# Fitting a nanobody to a carboxypeptidase regulatory-like domain

A phenylalanine in a target loop stands out at this site, an aromatic ring among mostly small or polar side chains. The target is a carboxypeptidase regulatory-like domain-containing protein from Dokdonia, possibly a single domain of it. All structures and binding outcomes here come from computation, not measurement.

Target sequence: MRILFAIVCCAFLMSCGSDDGGETVEPVVCPTVTLAGFEIRVVNATNGNPLSGVMITAREGNIFEEVLAEVAATPGTYQGVFEREGSYVLVVELDGFQTVVTDAITVGRLNDECETLDTQNLSFSLSEL

Starting nanobody: QVQLVESGGGLVQAGGSLRLSCAASGITLSTLPVGWYRQAPGKERELVAGIFLSFNDSYYADSVKGRFTISRDNAKNTVYLQMNSLKPEDTAVYYCAADRFSPGYEVYWGQGTQVTVSS

A model of the two together, with the target as the first chain:
Amino acid sequence: MRILFAIVCCAFLMSCGSDDGGETVEPVVCPTVTLAGFEIRVVNATNGNPLSGVMITAREGNIFEEVLAEVAATPGTYQGVFEREGSYVLVVELDGFQTVVTDAITVGRLNDECETLDTQNLSFSLSEL
Amino acid sequence: QVQLVESGGGLVQAGGSLRLSCAASGITLSTLPVGWYRQAPGKERELVAGIFLSFNDSYYADSVKGRFTISRDNAKNTVYLQMNSLKPEDTAVYYCAADRFSPGYEVYWGQGTQVTVSS
């Protein structure tokens, strides 16, 4: 009886530890970083070179306007509109180049547990005037 | 407290290689732009290489293209600069910098690491 009890206890421990069959719910770890709504690259359409000094304005109706910041470490890239959902028109301007005005672009959130901002990664090729 | 710490500098013969590391604490580099800069005596600090993962490419100054490679290891919160085919002209103090755009614009600099390339 005592030996059977010890064997049964070891078997139960092995079964409980390895084969309870229950779904283990691990917590979703959400990133603590803040995300840009737009991450943009601008190049010269003729030679493919990155274009610095581009003015990129994001507008939502008459209620919001932001000029995106150029990323110093990677010239010709721009970002902004942090953690703000919306529908935006982008105006992409550089002296000596044709201006681009986009259709409305939605910045939403992903359907995940963290409701992660759906960062829009866009590239523009600007034509010289 | 945000801290960037460069390491891996030293004295190397021309044609040699070094790998610089920029380890971060108090900030996560995985979604931030990171640049490597250098400053030689009597010269202004210049951008050498940069990384911003959104576009799967990196920036390199013309003077280092084909010789230097920027990369990162998110698990170690570290950005690297692999420097190959080193020249005496690459002698400088090398700095890493990380740009945080939100909630406000901040640039975090390391203290620098000396690279000396002997002929």
């Amino acid at each position: 009886m005592r030996i059977l009890f010890a064997i049964v206890c070891c078997a139960f421990l092995m079964s409980c530890g390895s084969d309870d069959g229950g779904e283990t719910v691990e917590p979703v770890v959400c990133p603590t970083v803040t995300l840009a709504g737009f991450e943009i690259r601008v190049v010269n359409a003729t030679n493919g070179n990155p274009l610095s000094g581009v003015m990129i304005t994001a507008r939502e109706g008459n209620i919001f306007e932001e000029v995106l910041a150029e990323v110093a470490a990677t010239p010709g890239t721009y970002q902004g509109v942090f953690e703000r959902e919306g529908s935006y028109v982008l105006v992409v301007e550089l002296d000596g180049f044709q201006t681009v005005v986009t259709d409305a672009i939605t910045v939403g959130r992903l359907n995940d547990e963290c409701e992660t901002l759906d960062t829009q990664n866009l590239s523009f090729s600007l034509s010289e005037l | 407290q945000v801290q960037l710490v460069e390491s891996g500098g030293g004295l190397v013969q021309a044609g040699g290689s070094l790998r610089l590391s920029c380890a971060a604490s108090g900030i996560t580099l995985s979604t931030l732009p990171v640049g490597w800069y250098r400053q030689a005596p009597g010269k202004e600090r210049e951008l050498v290489a940069g990384i911003f993962l959104s576009f799967n490419d990196s920036y390199y100054a013309d003077s280092v293209k084909g010789r230097f490679t920027i990369s990162r290891d998110n698990a170690k919160n570290t950005v690297y600069l692999q420097m190959n085919s080193l020249k005496p002209e690459d002698t400088a103090v090398y700095y890493c910098a990380a740009d945080r755009f939100s909630p406000g614009y901040e640039v975090y600099w390391g203290q620098g690491t000396q690279v000396t390339v002997s002929s």

That phenylalanine is target F82. Residues are numbered sequentially along each chain, not by an antibody scheme. Each round edits the binder and is compared with the running best, initially the starting nanobody.

## CDR2 and the target's strands

Problem 1. What follows from F to L at position 52 with S to T at position 102?

Solution. Predicted affinity decreases sharply. Binder F52 in CDR2 lies across target E39, V71, T74, T77 and Q79, while binder S102 in CDR3 touches target F82. The variant has no reliable pose. Leucine may cover that broad patch poorly, but either edit could be responsible.

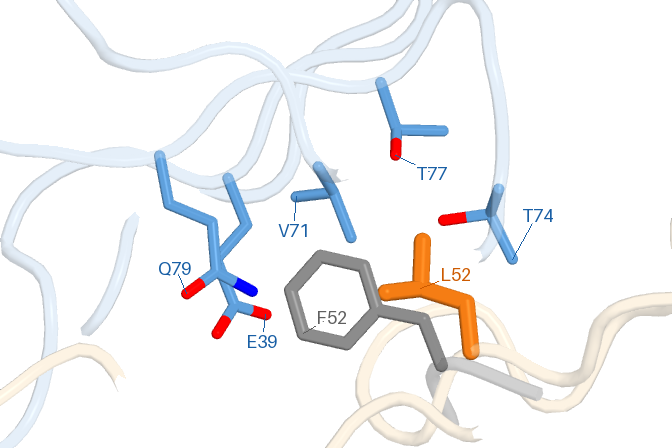
F to L at position 52 near target E39, V71, T74, T77 and Q79, with the old side chain gray, the new one orange and target residues blue. Throughout, dashed lines are the polar contacts of just the one model drawn; the description keeps to bonds found in a majority of the models.

Problem 2. How does S to Q at position 54 fare?

Solution. It is expected to hurt greatly. Binder S54 hydrogen-bonds to target E39, and with glutamine the model finds no convincing placement. The longer side chain may not fit among its present neighbours.

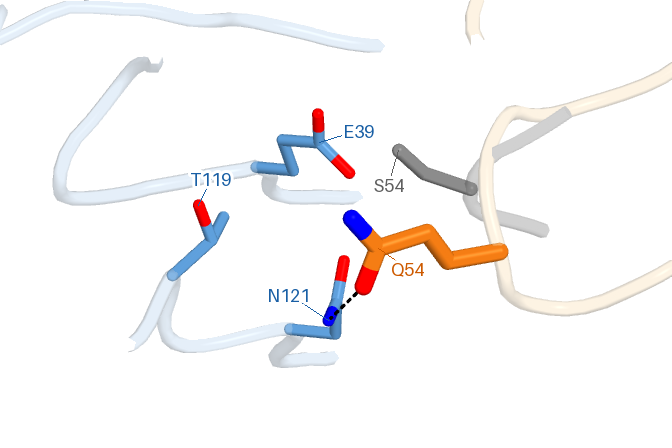
S to Q at position 54, with target E39, T119 and N121.

Problem 3. What about I to P at position 51 with S to T at position 54?

Solution. This variant is far less likely to bind, by the model. Binder I51 only grazes target T74, S54 bonds to target E39, and no dependable pose survives their replacement. Proline could distort the base of CDR2, or threonine's methyl could crowd the bond.

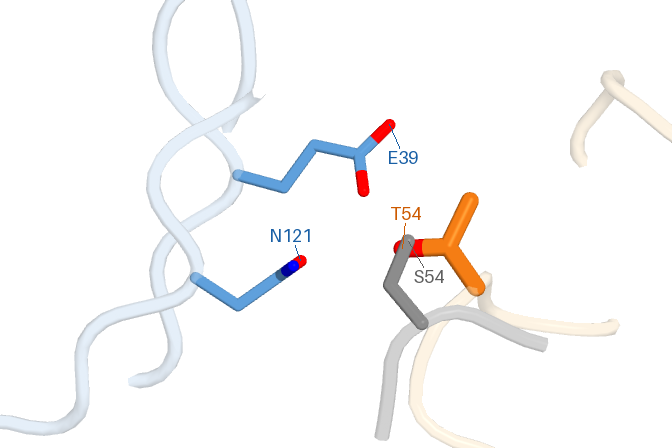
S to T at position 54, laid onto the earlier pose, with target E39 and N121.

## CDR3 beside target F82

Problem 4. What does F to W at position 101 do?

Solution. It is predicted to diminish binding severely. Binder F101 nestles against target A69, V71, Q79 and F82. Tryptophan yields no trustworthy pose, suggesting that its double ring is too large here.

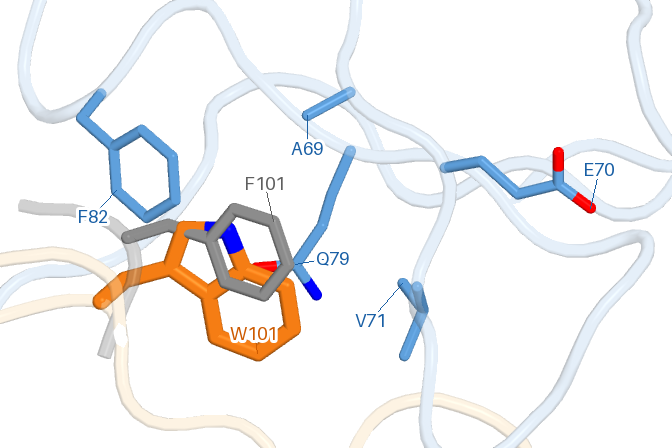
F to W at position 101, with target A69, V71, Q79 and F82.

Problem 5. How do S to G at position 102 and Y to F at position 105 fare?

Solution. Predicted affinity decreases steeply. Binder S102 touches target F82, Y105 has no stable contact, and the variant's placement is uncertain. Glycine may loosen CDR3, though the missing tyrosine hydroxyl could also matter.

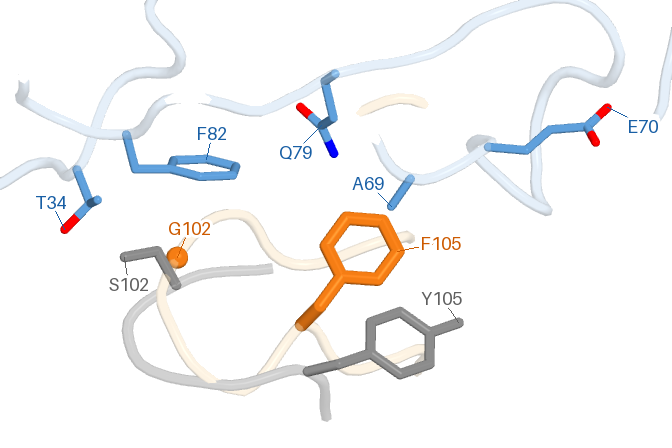
S to G at position 102 and Y to F at position 105, with target T34, A69, Q79 and F82.

Problem 6. What follows from F to I at position 101 with S to F at position 102?

Solution. The pair is predicted to boost binding and enters the running best. Binder I101 keeps target Q79 and F82 but gives up A69 and V71, while binder F102 reaches target T34 as well as F82. Binder D99 gains hydrogen bonds to the backbone of target A72 and A73. Binder L53 meets target E39, and binder F55 leaves target T77. Moving the ring along may seat CDR3 better, though neither edit earns the credit alone.

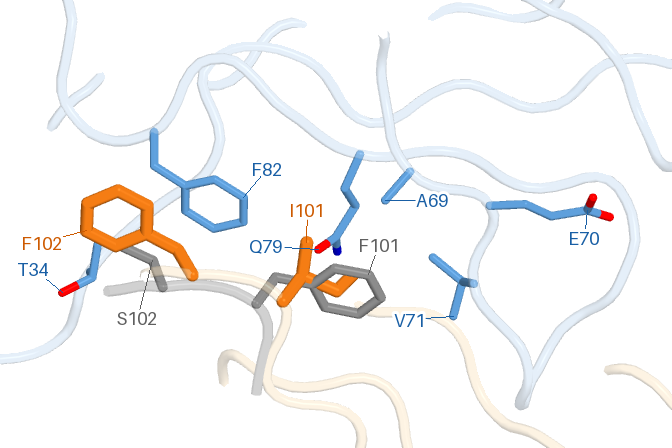
F to I at position 101 and S to F at position 102, with target T34, V71, Q79 and F82.

## The polar patch and the loop at target A72

Problem 7. What happens with F to Q at position 52 and S to Q at position 54?

Solution. Predicted affinity increases, and both edits carry forward. Binder Q52 trades the ring's packing for hydrogen bonds to target T74, T77 and Q79, plausible partners for an amide. Binder Q54 rests against target E39 and N121, where serine had been hydrogen-bonding. Binder F55 regains target T77, and binder L53 leaves target E39. The same edit at 54 fares badly in round 2, so its effect apparently depends on position 52, the altered CDR3, or both.

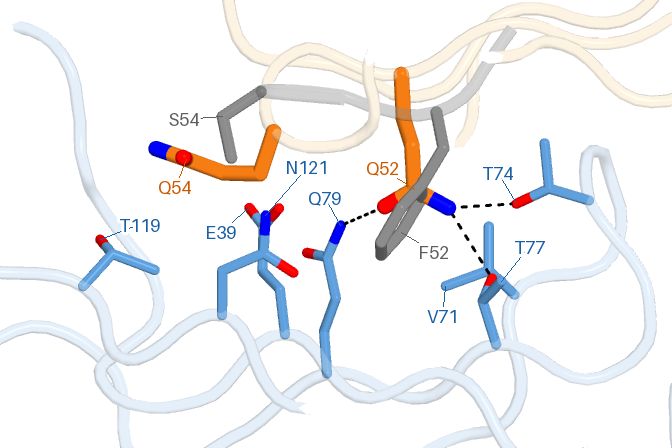
F to Q at position 52 and S to Q at position 54, with target E39, T74, T77, Q79 and N121.

Problem 8. How does Y to P at position 105 fare?

Solution. It is expected to hurt badly. Binder Y105 now leans on target A69 and bonds to the backbone of A72; proline holds neither contact. Binder D99 also loses target A72 and binder F55 loses target T77, although binder I101 picks up target A69. Tyrosine probably helps fasten CDR3 to this loop.

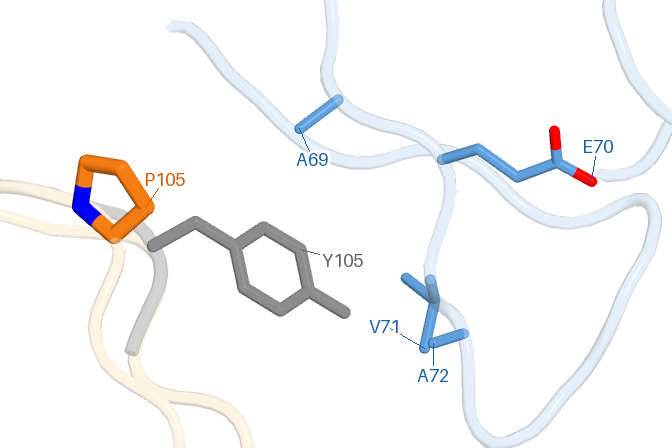
Y to P at position 105, with target A69 and A72.

Problem 9. What about G to R at position 35 with F to D at position 55?

Solution. By the model, the variant is much less likely to bind. Binder G35 in CDR1 skims target A73, and binder F55 covers target E39, I40, R41 and T77. No credible pose remains. Arginine may lack room, and aspartate may repel target E39.

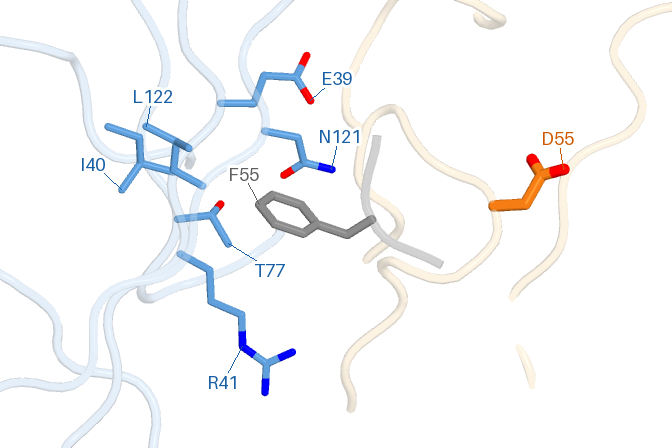
F to D at position 55, laid onto the earlier pose, with target E39, I40, R41 and T77.

Problem 10. What do F to V at position 102 and Y to R at position 105 do?

Solution. Together they are predicted to diminish binding. Binder V102 still touches target T34 and F82. Binder R105 bonds to the backbone of target E70, abandoning tyrosine's contacts with A69 and A72. Binder I101 gains target A69, but D99 loses both backbone bonds, which may explain the decline.

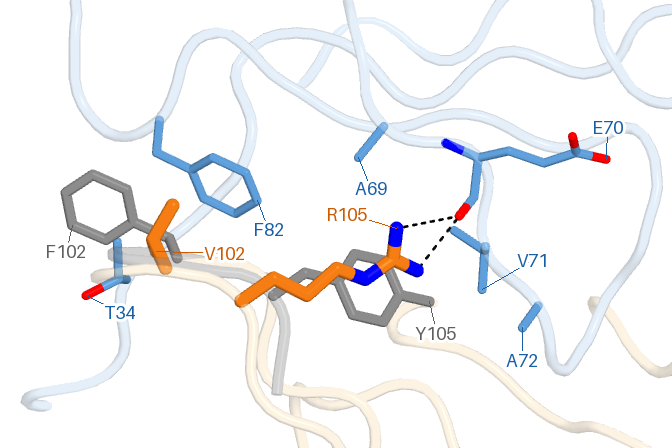
Y to R at position 105 and F to V at position 102, with target T34, A69, E70, A72 and F82.

Problem 11. What follows from V to N at position 34 with F to T at position 102?

Solution. Predicted affinity decreases greatly. Binder residue 34 brushes target A73 before and after, and binder T102 retains target T34 and F82. Binder F55 loses target I40, but the contacts hardly explain so large a drop. Asparagine may unsettle the nanobody's core, or threonine may cover target F82 poorly.

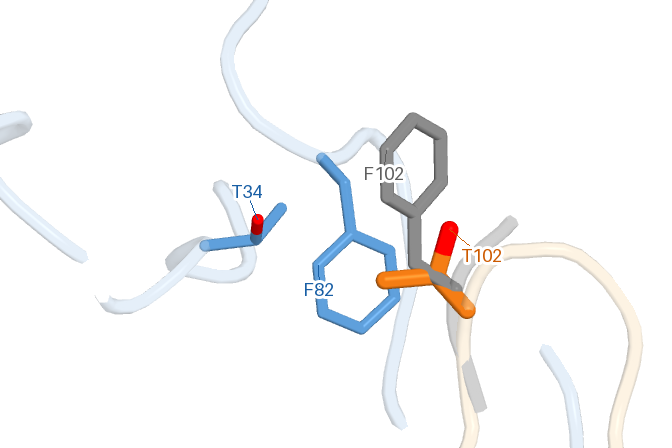
F to T at position 102, with target T34 and F82.

## CDR1, CDR2 and their neighbours

Problem 12. What does L to G at position 53 do?

Solution. It is expected to help, and the edit joins the running best. Binder L53 has no steady contact, and glycine only brushes target E39 and Q79. Binder Q54 swaps packing on target E39 for a hydrogen bond through its own backbone. Binder Q52 adds packing on target T77 while losing its bonds to T74 and Q79, and binder T28 gains target V33. Glycine's flexibility may let CDR2 settle more comfortably.

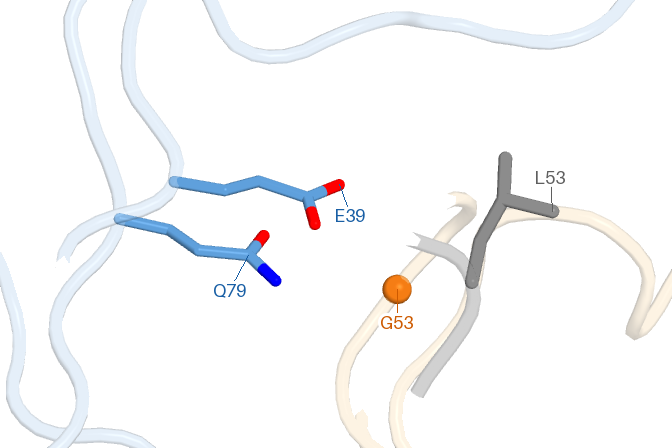
L to G at position 53, with target E39 and Q79.

Problem 13. How does G to M at position 35 fare?

Solution. The edit is predicted to diminish binding drastically. Binder G35 lies just within reach of target A73, and methionine leaves the model without a reliable pose. There is probably little space for a side chain beneath that loop.

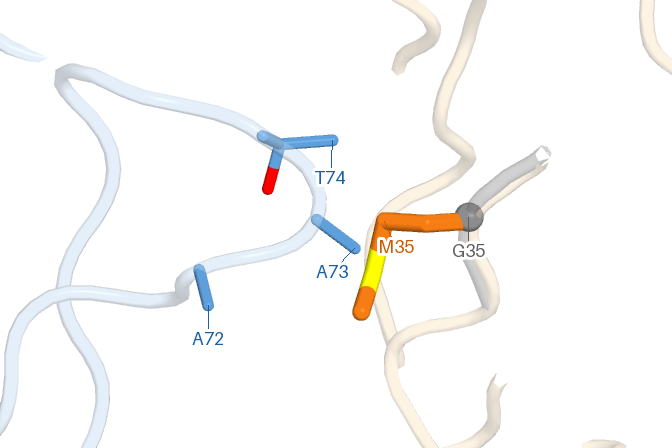
G to M at position 35, laid onto the earlier pose, with target A72, A73 and T74.

Problem 14. What about D to Y at position 57 with F to R at position 102?

Solution. A large decrease in affinity is predicted. Binder Y57 touches target R41, T74 and T77 but cannot keep aspartate's salt bridge to R41. Binder R102 stays against target T34 and F82, and binder I101 gains target V71. Binder D99 loses both backbone bonds, and binder Y105 leaves target A69. The added packing seemingly cannot repay these losses.

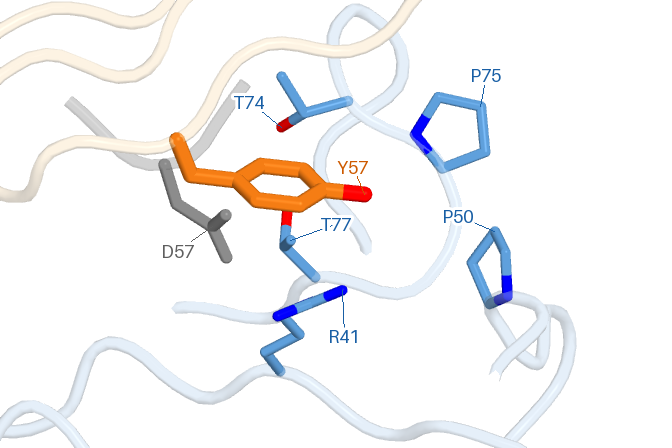
D to Y at position 57, with target R41, T74 and T77.

Problem 15. What happens with S to F at position 30 and G to D at position 35?

Solution. The model makes this variant far less likely to bind. Binder S30 and G35 lightly touch target V33 and A73 respectively, and the variant has no convincing pose. Crowding at 35 would fit round 13, though the new ring may contribute.

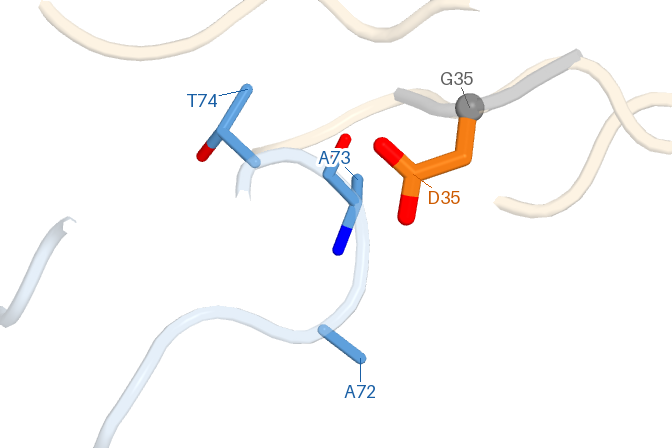
G to D at position 35, laid onto the earlier pose, with target A72, A73 and T74.

Problem 16. How do F to S at position 55 and F to V at position 102 fare?

Solution. They are expected to hurt considerably. Binder F55 now spans target E39, T119 and N121, whereas serine bonds to E39 through both side chain and backbone. Binder V102 loses target T34 and scarcely reaches F82. Binder Q54 gains target T119, but binder D99 loses target A73, and binder Y105 loses target A69 and A72. The new bonds probably cannot replace the surface of two rings.

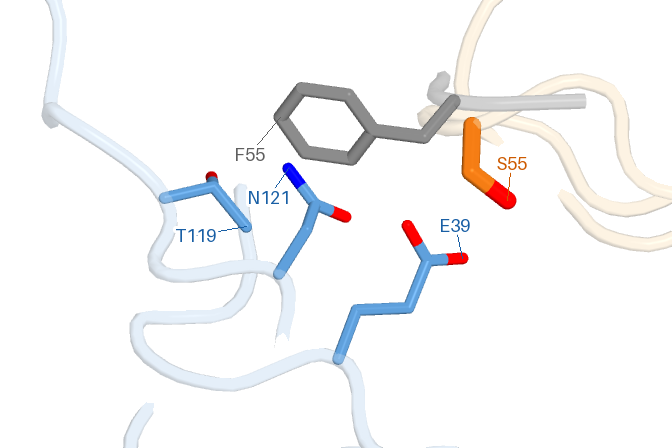
F to S at position 55, with target E39, T119 and N121.

## What this target wants from a binder

The overall best comes from round 12 and carries Q52, G53, Q54, I101 and F102. Its modelled interface is confident, and it is far more likely to bind than the start, by the model.

Final nanobody: QVQLVESGGGLVQAGGSLRLSCAASGITLSTLPVGWYRQAPGKERELVAGIQGQFNDSYYADSVKGRFTISRDNAKNTVYLQMNSLKPEDTAVYYCAADRIFPGYEVYWGQGTQVTVSS

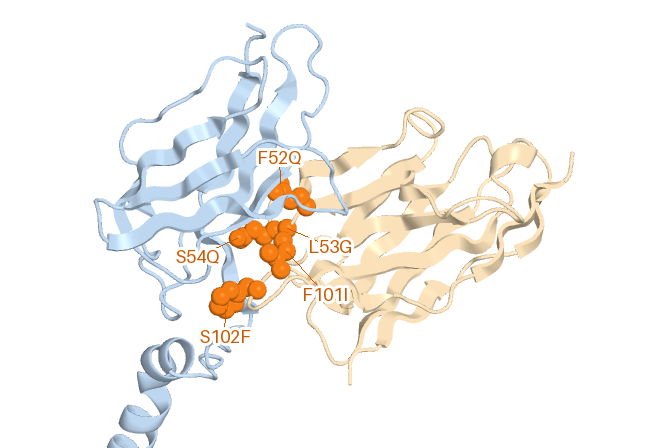
The final complex, with the target pale blue, the binder pale orange and changed side chains as orange spheres.

In CDR3, the predictions favor binder I101 against target Q79 and F82, with an aromatic F102 against target T34 and F82. Binder D99 and Y105 hold the backbone of the loop at target A72.

In CDR2, they favor a polar binder Q52 bonded to target T77, a flexible G53, and a Q54 bonded to target E39 and T119. Binder F55 supplies a ring beside target E39, and binder D57 a negative charge for target R41. Binder T28, T31, P33, L47 and Y59 provide the surrounding packing, though they go untested.

The predictions disfavor replacing binder G35, tryptophan at 101, proline at 105, and glutamine at 54 without its accompanying edits. Variants that lose binder F55, D57 or F102 also fare worse, but always with a second edit, so those individual preferences are less certain.